# Reading the interface between a minibinder and MgrA

This 81-residue minibinder covers a mostly helical surface of MgrA, an HTH-type transcriptional regulator from Staphylococcus aureus. One part is a helix bearing aromatic side chains and arginines, and the other is a patch of prolines and leucines bordered by positive charge. All structures and binding outcomes here are computed, and none has been tested at the bench.

Target sequence: SDQHNLKEQLCFSLYNAQRQVNRYYSNKVFKKYNLTYPQFLVLTILWDESPVNVKKVVTELALDTGTVSPLLKRMEQVDLIKRERSEVDQREVFIHLTDKSETIRPELSNASDKVASASSLSQDEVKELNRLLGKVIHAFDETKEK

Starting binder: SSSEERQALFFRMMSYMNFIEWMFGDDELDDLFMAFVRSGFDEEAAERLMDRIQEMIDREDDDYVKEQMREARRFARLLSQ

Predicted complex (target, then binder):
């Protein structure tokens, strides 16, 4: 039966890999700065370009608005970001870095490379894994225009 | 058919648990969920998991996040039956 072969099921493998990566980052990297992994992902967007519209965060993280709103609210509560409503179009909300998140930047800007190192994957294996994951993502991407 | 229904319930629950675990990074919740799965969805493990989720619901003020947590609790109960 399918239950006793969970490790061979694609969906469980993806879930478990993401779970293990989250746990690694939480315990080894983010705990020192009181960050969660999704907060780190938002910061990587902002460290590349700031300020940004909330819509860009939604798009780049492939999250629905229902998920992004409470994530950003918590980040603002702990002073990792500041939200600013557009004076021209009040439906537009822009997200700014803070002094706190700028202070963290040099220590964490390359943290994504730590997963590859910890996994013992070669550079070629990381590229191939990302390529394969891209195929899976493309196959199920509900946001694509057809 | 019963195995297929249980697998569908598990994948639905996995989705809600993935959201909660991703959002909060709560290692205790993760441990309780994996214990529930490894036990074959034991009722006592389900109760411990549901209690932890309820504690999180009680602290949460965002309706969307609470609904994800409530769904995770509901599927834990369904799977343990």
């Amino acid at each position: 039966s399918d239950q006793h072969n969970l490790k061979e099921q694609l969906c469980f493998s993806l879930y478990n890999a993401q779970r293990q990566v989250n746990r690694y980052y939480s315990n080894k990297v983010f705990k020192k700065y009181n960050l969660t992994y999704p907060q780190f992902l938002v910061l990587t967007i902002l460290w590349d370009e700031s300020p940004v519209n909330v819509k860009k965060v939604v798009t780049e993280l492939a999250l629905d608005t229902g998920t992004v709103s409470p994530l950003l609210k918590r980040m603002e509560q702990v002073d990792l970001i500041k939200r600013e409503r557009s004076e021209v179009d009040q439906r537009e909300v822009f997200i700014h870095l803070t002094d706190k998140s700028e202070t963290i930047r040099p220590e964490l800007s390359n943290a994504s490379d730590k997963v590859a190192s910890a996994s013992s994957l070669s550079q070629d294996e990381v590229k191939e894994l990302n390529r394969l994951l891209g195929k899976v993502i493309h196959a199920f991407d509900e946001t694509k225009e057809k | 058919s019963s195995s297929e229904e249980r697998q569908a319930l598990f994948f639905r629950m996995m989705s809600y648990m993935n959201f909660i675990e991703w959002m909060f990074g709560d290692d205790e919740l993760d441990d309780l969920f994996m214990a529930f799965v490894r036990s074959g969805f034991d009722e006592e493990a389900a109760e411990r998991l549901m209690d932890r989720i309820q504690e999180m619901i009680d602290r949460e003020d965002d309706d969307y996040v609470k609904e994800q947590m409530r769904e995770a609790r509901r599927f834990a109960r369904l799977l343990s039956q």

Each mutant is built on the baseline, meaning the best design so far, and compared with it.

## 1. M23Y

Set against the baseline, M23Y is indistinguishable in predicted binding. The methionine in binder helix 1 rests on target L71. Tyrosine keeps that contact, leans on target P70 and hydrogen-bonds to its backbone. Losses elsewhere, including the hydrogen bond from binder E21 to target Y15, may cancel the gain. M23 stays.

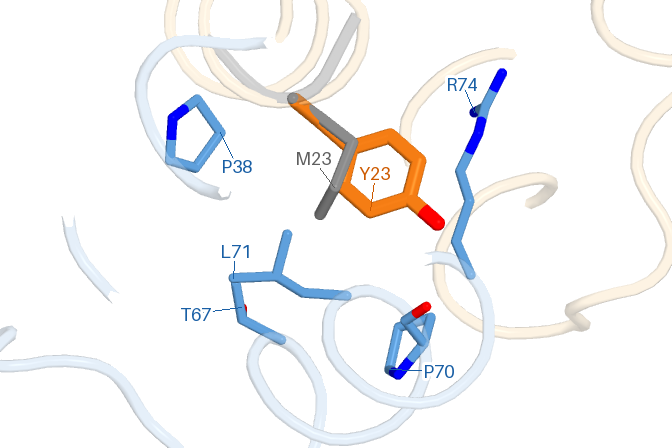
M23Y near target P70 and L71, with the old side chain gray, the new one orange and target residues blue. Throughout, dashed lines are the polar contacts of just the one model drawn; the description keeps to bonds found in a majority of the models.

## 2. S3E+Q7R

Predicted binding holds with S3E+Q7R. Early in helix 1, binder E3 finds no lasting partner, while R7 trades glutamine's hydrogen bond with target Q9 for one with N5 and a salt bridge to E8. Exposed charge pairs compete with water, which may explain the lack of benefit. Neither edit is kept.

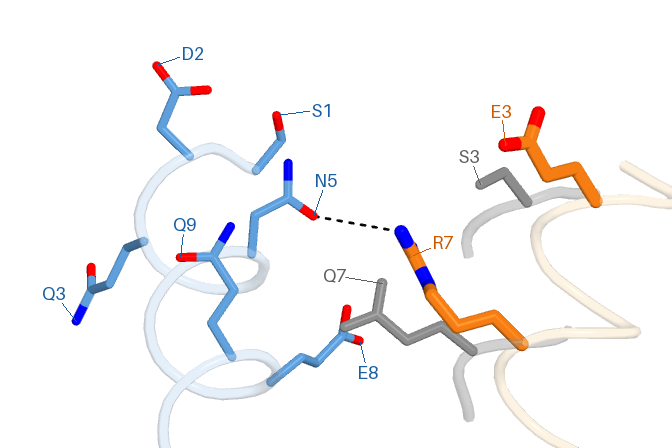
S3E+Q7R with target S1, N5, E8 and Q9.

## 3. M14L+D27K

With M14L+D27K, binding is expected to stay level. Leucine in helix 1 covers target F12 and Y15, as methionine does. In helix 2, lysine gives up aspartate's salt bridge to target R23 and hydrogen bond to N27, and puts positive charge beside that arginine. This looks unfavorable, but the two effects cannot be separated. The baseline stands.

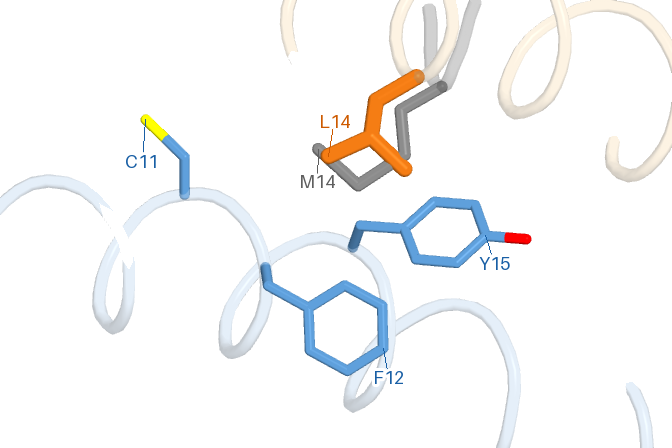
M14L beside target C11, F12 and Y15.

## 4. N18F

Modelled on the target, N18F seems no different as a binder. The helix 1 asparagine touches target Y15, and phenylalanine also reaches target Q18. The extra bulk apparently adds little, so the edit is dropped.

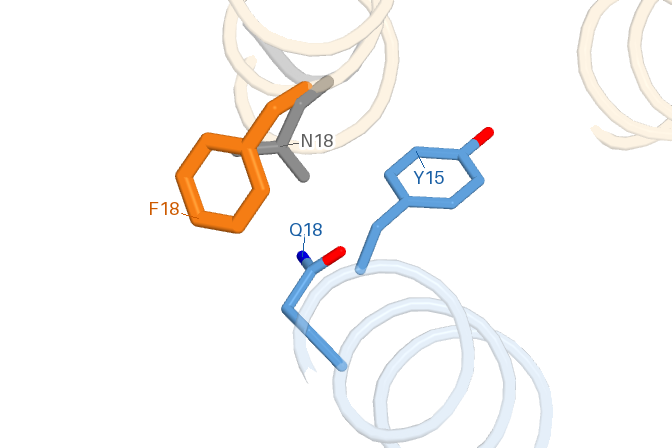
N18F with target Y15 and Q18.

## 5. R6K+W22H

For R6K+W22H, the prediction is weaker binding. Both edits lie in helix 1, where R6 only grazes target Q3 and K6 has no steady partner. Binder W22, however, spans target P38, L63 and L71. Histidine keeps P38 but leaves both leucines, hydrogen-bonding instead to target Q18, N22 and T36. Those polar contacts probably fail to repay the lost hydrophobic burial. Both edits are discarded.

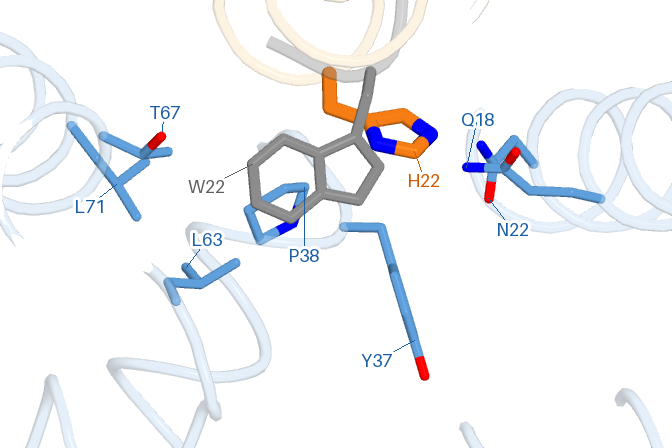
W22H among target Q18, N22, P38, L63 and L71.

## 6. W22R+M23L

Against the baseline, W22R+M23L is predicted to be inferior. Arginine lies along target P38, L63 and T67 but loses L71. Binder L23 keeps target L71, adding P70 and a backbone hydrogen bond to R74. Meanwhile, binder F10 and M14 lose target F12. A flexible, charged chain is plausibly a poor substitute for tryptophan's broad ring, though the leucine may contribute to the decline. Neither edit carries forward.

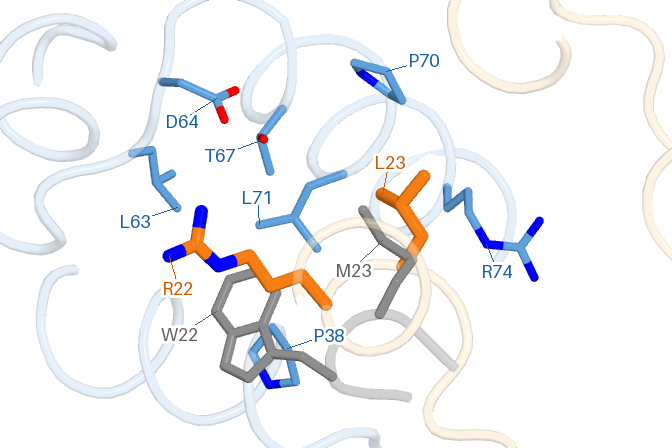
W22R+M23L with target P38, L63, T67, P70, L71 and R74.

## 7. Q7S+F24E

Computed binding holds with Q7S+F24E, at opposite ends of helix 1. Position 7 exchanges its hydrogen bond to target Q9 for contact with H4. Position 24 switches from packing against target R74 to forming a salt bridge with it. Arginine can partner either a ring or a carboxylate, so this may be an even trade. The baseline is unchanged.

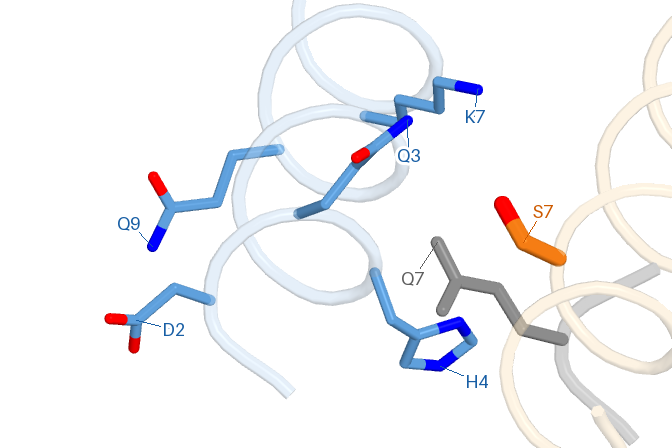
Q7S near target H4 and Q9.

## 8. D27L

Binding is expected to stay level with D27L. Leucine still rests against target R23 but cannot make aspartate's salt bridge, or its hydrogen bond to target N27. This single edit suggests that those polar links are dispensable, perhaps because binder D30 and D31 also pair with target R23. D27 stays.

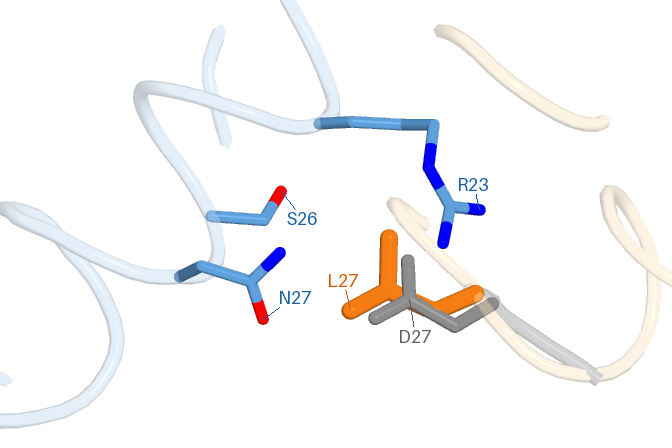
D27L beside target R23, S26 and N27.

## 9. N18R+M34Y

The modelled N18R+M34Y mutant seems to bind much like the baseline. Binder R18 only brushes target Y15, loosening asparagine's contact. In helix 2, Y34 retains methionine's contact with target R19 and adds F12. Binder F10 and M14 lose that same phenylalanine, so packing appears to be merely redistributed. Neither edit is kept.

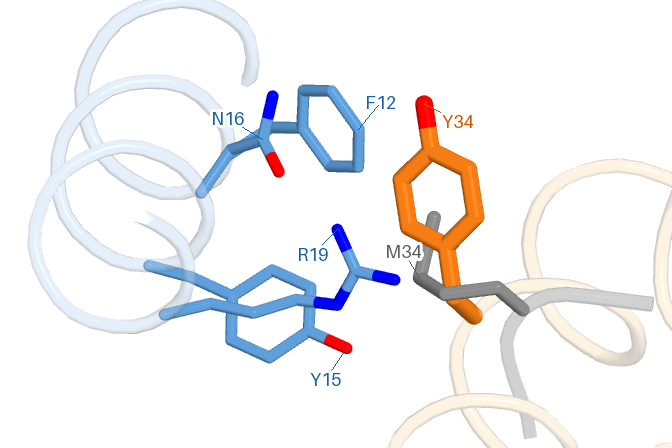
M34Y with target F12, Y15 and R19.

## 10. N18G+M23F

For N18G+M23F, the prediction is improved binding. Where methionine meets only target L71, binder F23 spreads across target P70, L71 and R74. Glycine gives up asparagine's packing against target Y15 and makes a backbone hydrogen bond to target Q18, while binder W22 gains target T67.

The phenyl ring plausibly suits this largely nonpolar patch, and glycine may let helix 1 settle closer. Still, tyrosine alone at position 23 brings no predicted gain, and neither of these edits is tested separately, so the credit belongs to the pair. This mutant becomes the baseline.

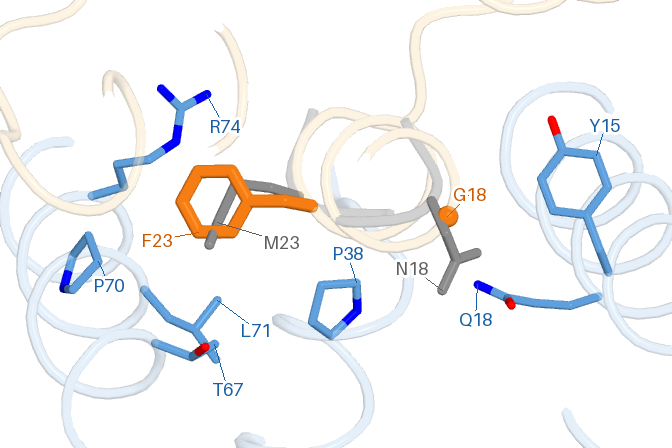
N18G+M23F with target Y15, Q18, P70, L71 and R74.

## 11. F11Y+W22M

Compared with the new baseline, F11Y+W22M has inferior predicted binding. Either ring at position 11 in helix 1 touches target C11. At position 22, methionine keeps target P38 but loses tryptophan's contacts with L63 and T67. Binder D62 and Y64 also lose their links to target P70 and D64, respectively. The likelier cause is W22M, suggesting that hydrophobicity without breadth is not enough. Both edits are dropped.

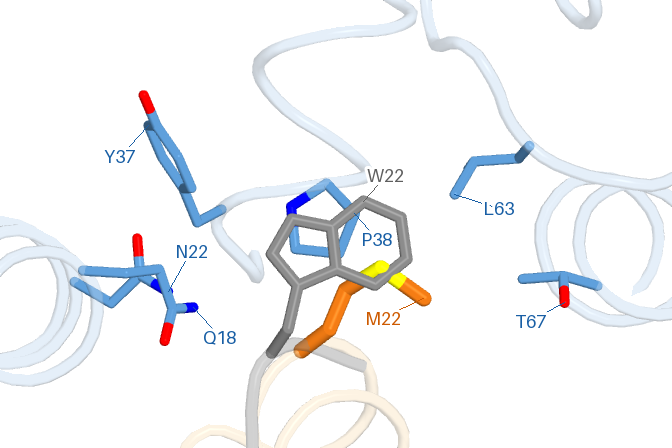
W22M near target P38, L63 and T67.

## 12. F11I+E47Q

Predicted binding improves slightly with F11I+E47Q. Isoleucine touches target C11 more lightly than phenylalanine does, and position 47 in helix 3 has no stable target contact before or after. The contacts do not explain this small gain. Both edits join the baseline.

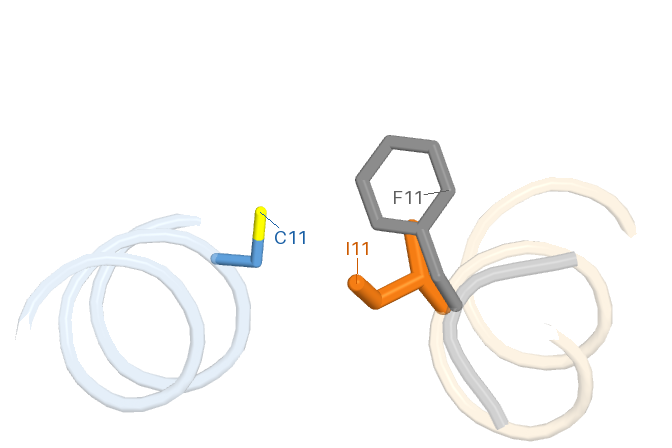
F11I beside target C11.

## 13. M14L

With M14L alone, binding is expected to increase slightly. Both side chains sit against target C11, F12 and Y15, but leucine is less flexible and may cost less to hold in place. The level result in mutant 3 could reflect either the accompanying D27K or the different baseline. L14 is carried forward.

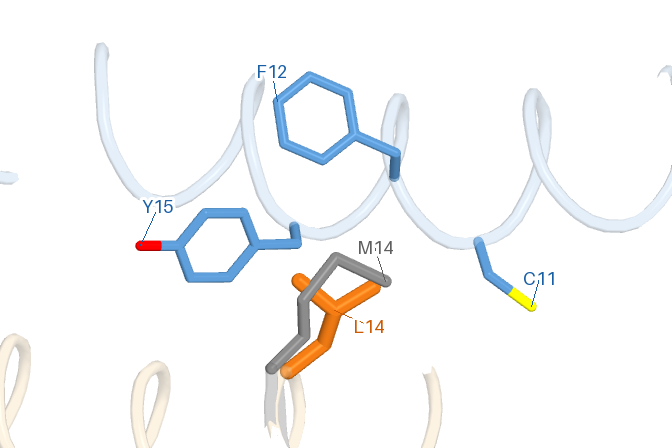
M14L among target C11, F12 and Y15.

## 14. Q7R+S15G

In the modelled complex, Q7R+S15G seems no stronger or weaker. Arginine replaces glutamine's contacts with target H4 by salt bridges to target D2 and E8. Binder position 15, also in helix 1, has no steady partner either way. Again, added charge pairs here appear to buy little, and the baseline stands.

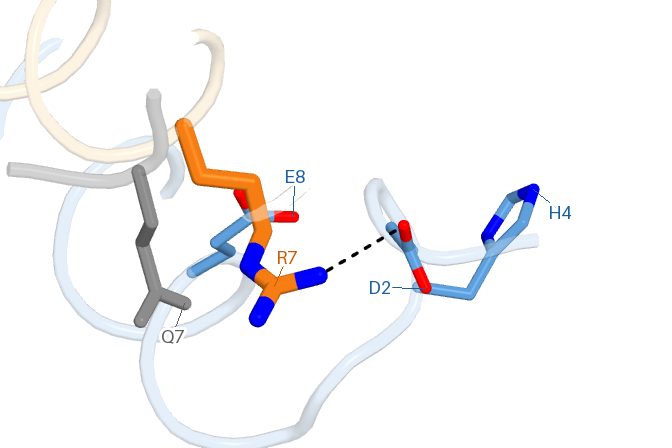
Q7R with target D2, H4 and E8.

## The resulting design and what MgrA wants

The best design carries F11I+M14L+N18G+M23F+E47Q. It is predicted to bind far better than the start, with moderate confidence in the modelled interface.

Final binder: SSSEERQALFIRMLSYMGFIEWFFGDDELDDLFMAFVRSGFDEEAAQRLMDRIQEMIDREDDDYVKEQMREARRFARLLSQ

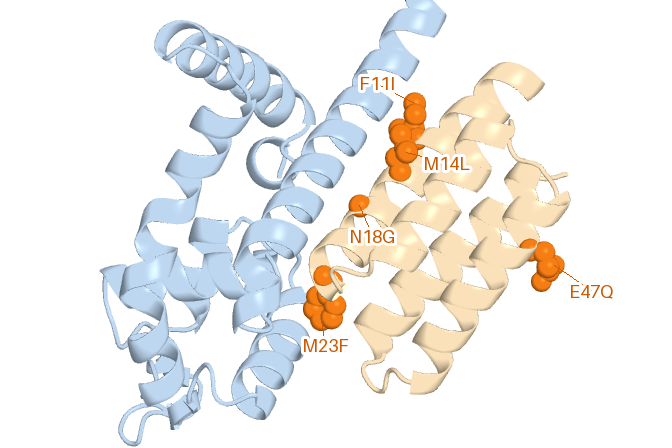
The final complex, with the target pale blue, the binder pale orange and side chains that differ from the start as orange spheres.

The predictions favor a hydrophobic face on binder helix 1. That means tryptophan at 22 against target P38, L63 and T67, and phenylalanine at 23 against target P70, L71 and R74, accompanied by glycine at 18. Leucine at 14 is slightly preferred over methionine against target C11, F12 and Y15.

Around this core, binder D30 and D31 supply negative charge to the target's R19 and R23 patch, binder E60 and D61 pair with target R74 and K73, and binder Y64 and V65 cover target T67 and P70. These positions are never edited, so their importance is inferred from contacts alone.

The predictions give little reason to chase salt bridges at binder positions 7 and 24, or bulk at 18. Above all, they favor keeping W22: every mutant that puts a smaller, more polar or more flexible side chain there is predicted to bind worse, although each also carries a second edit.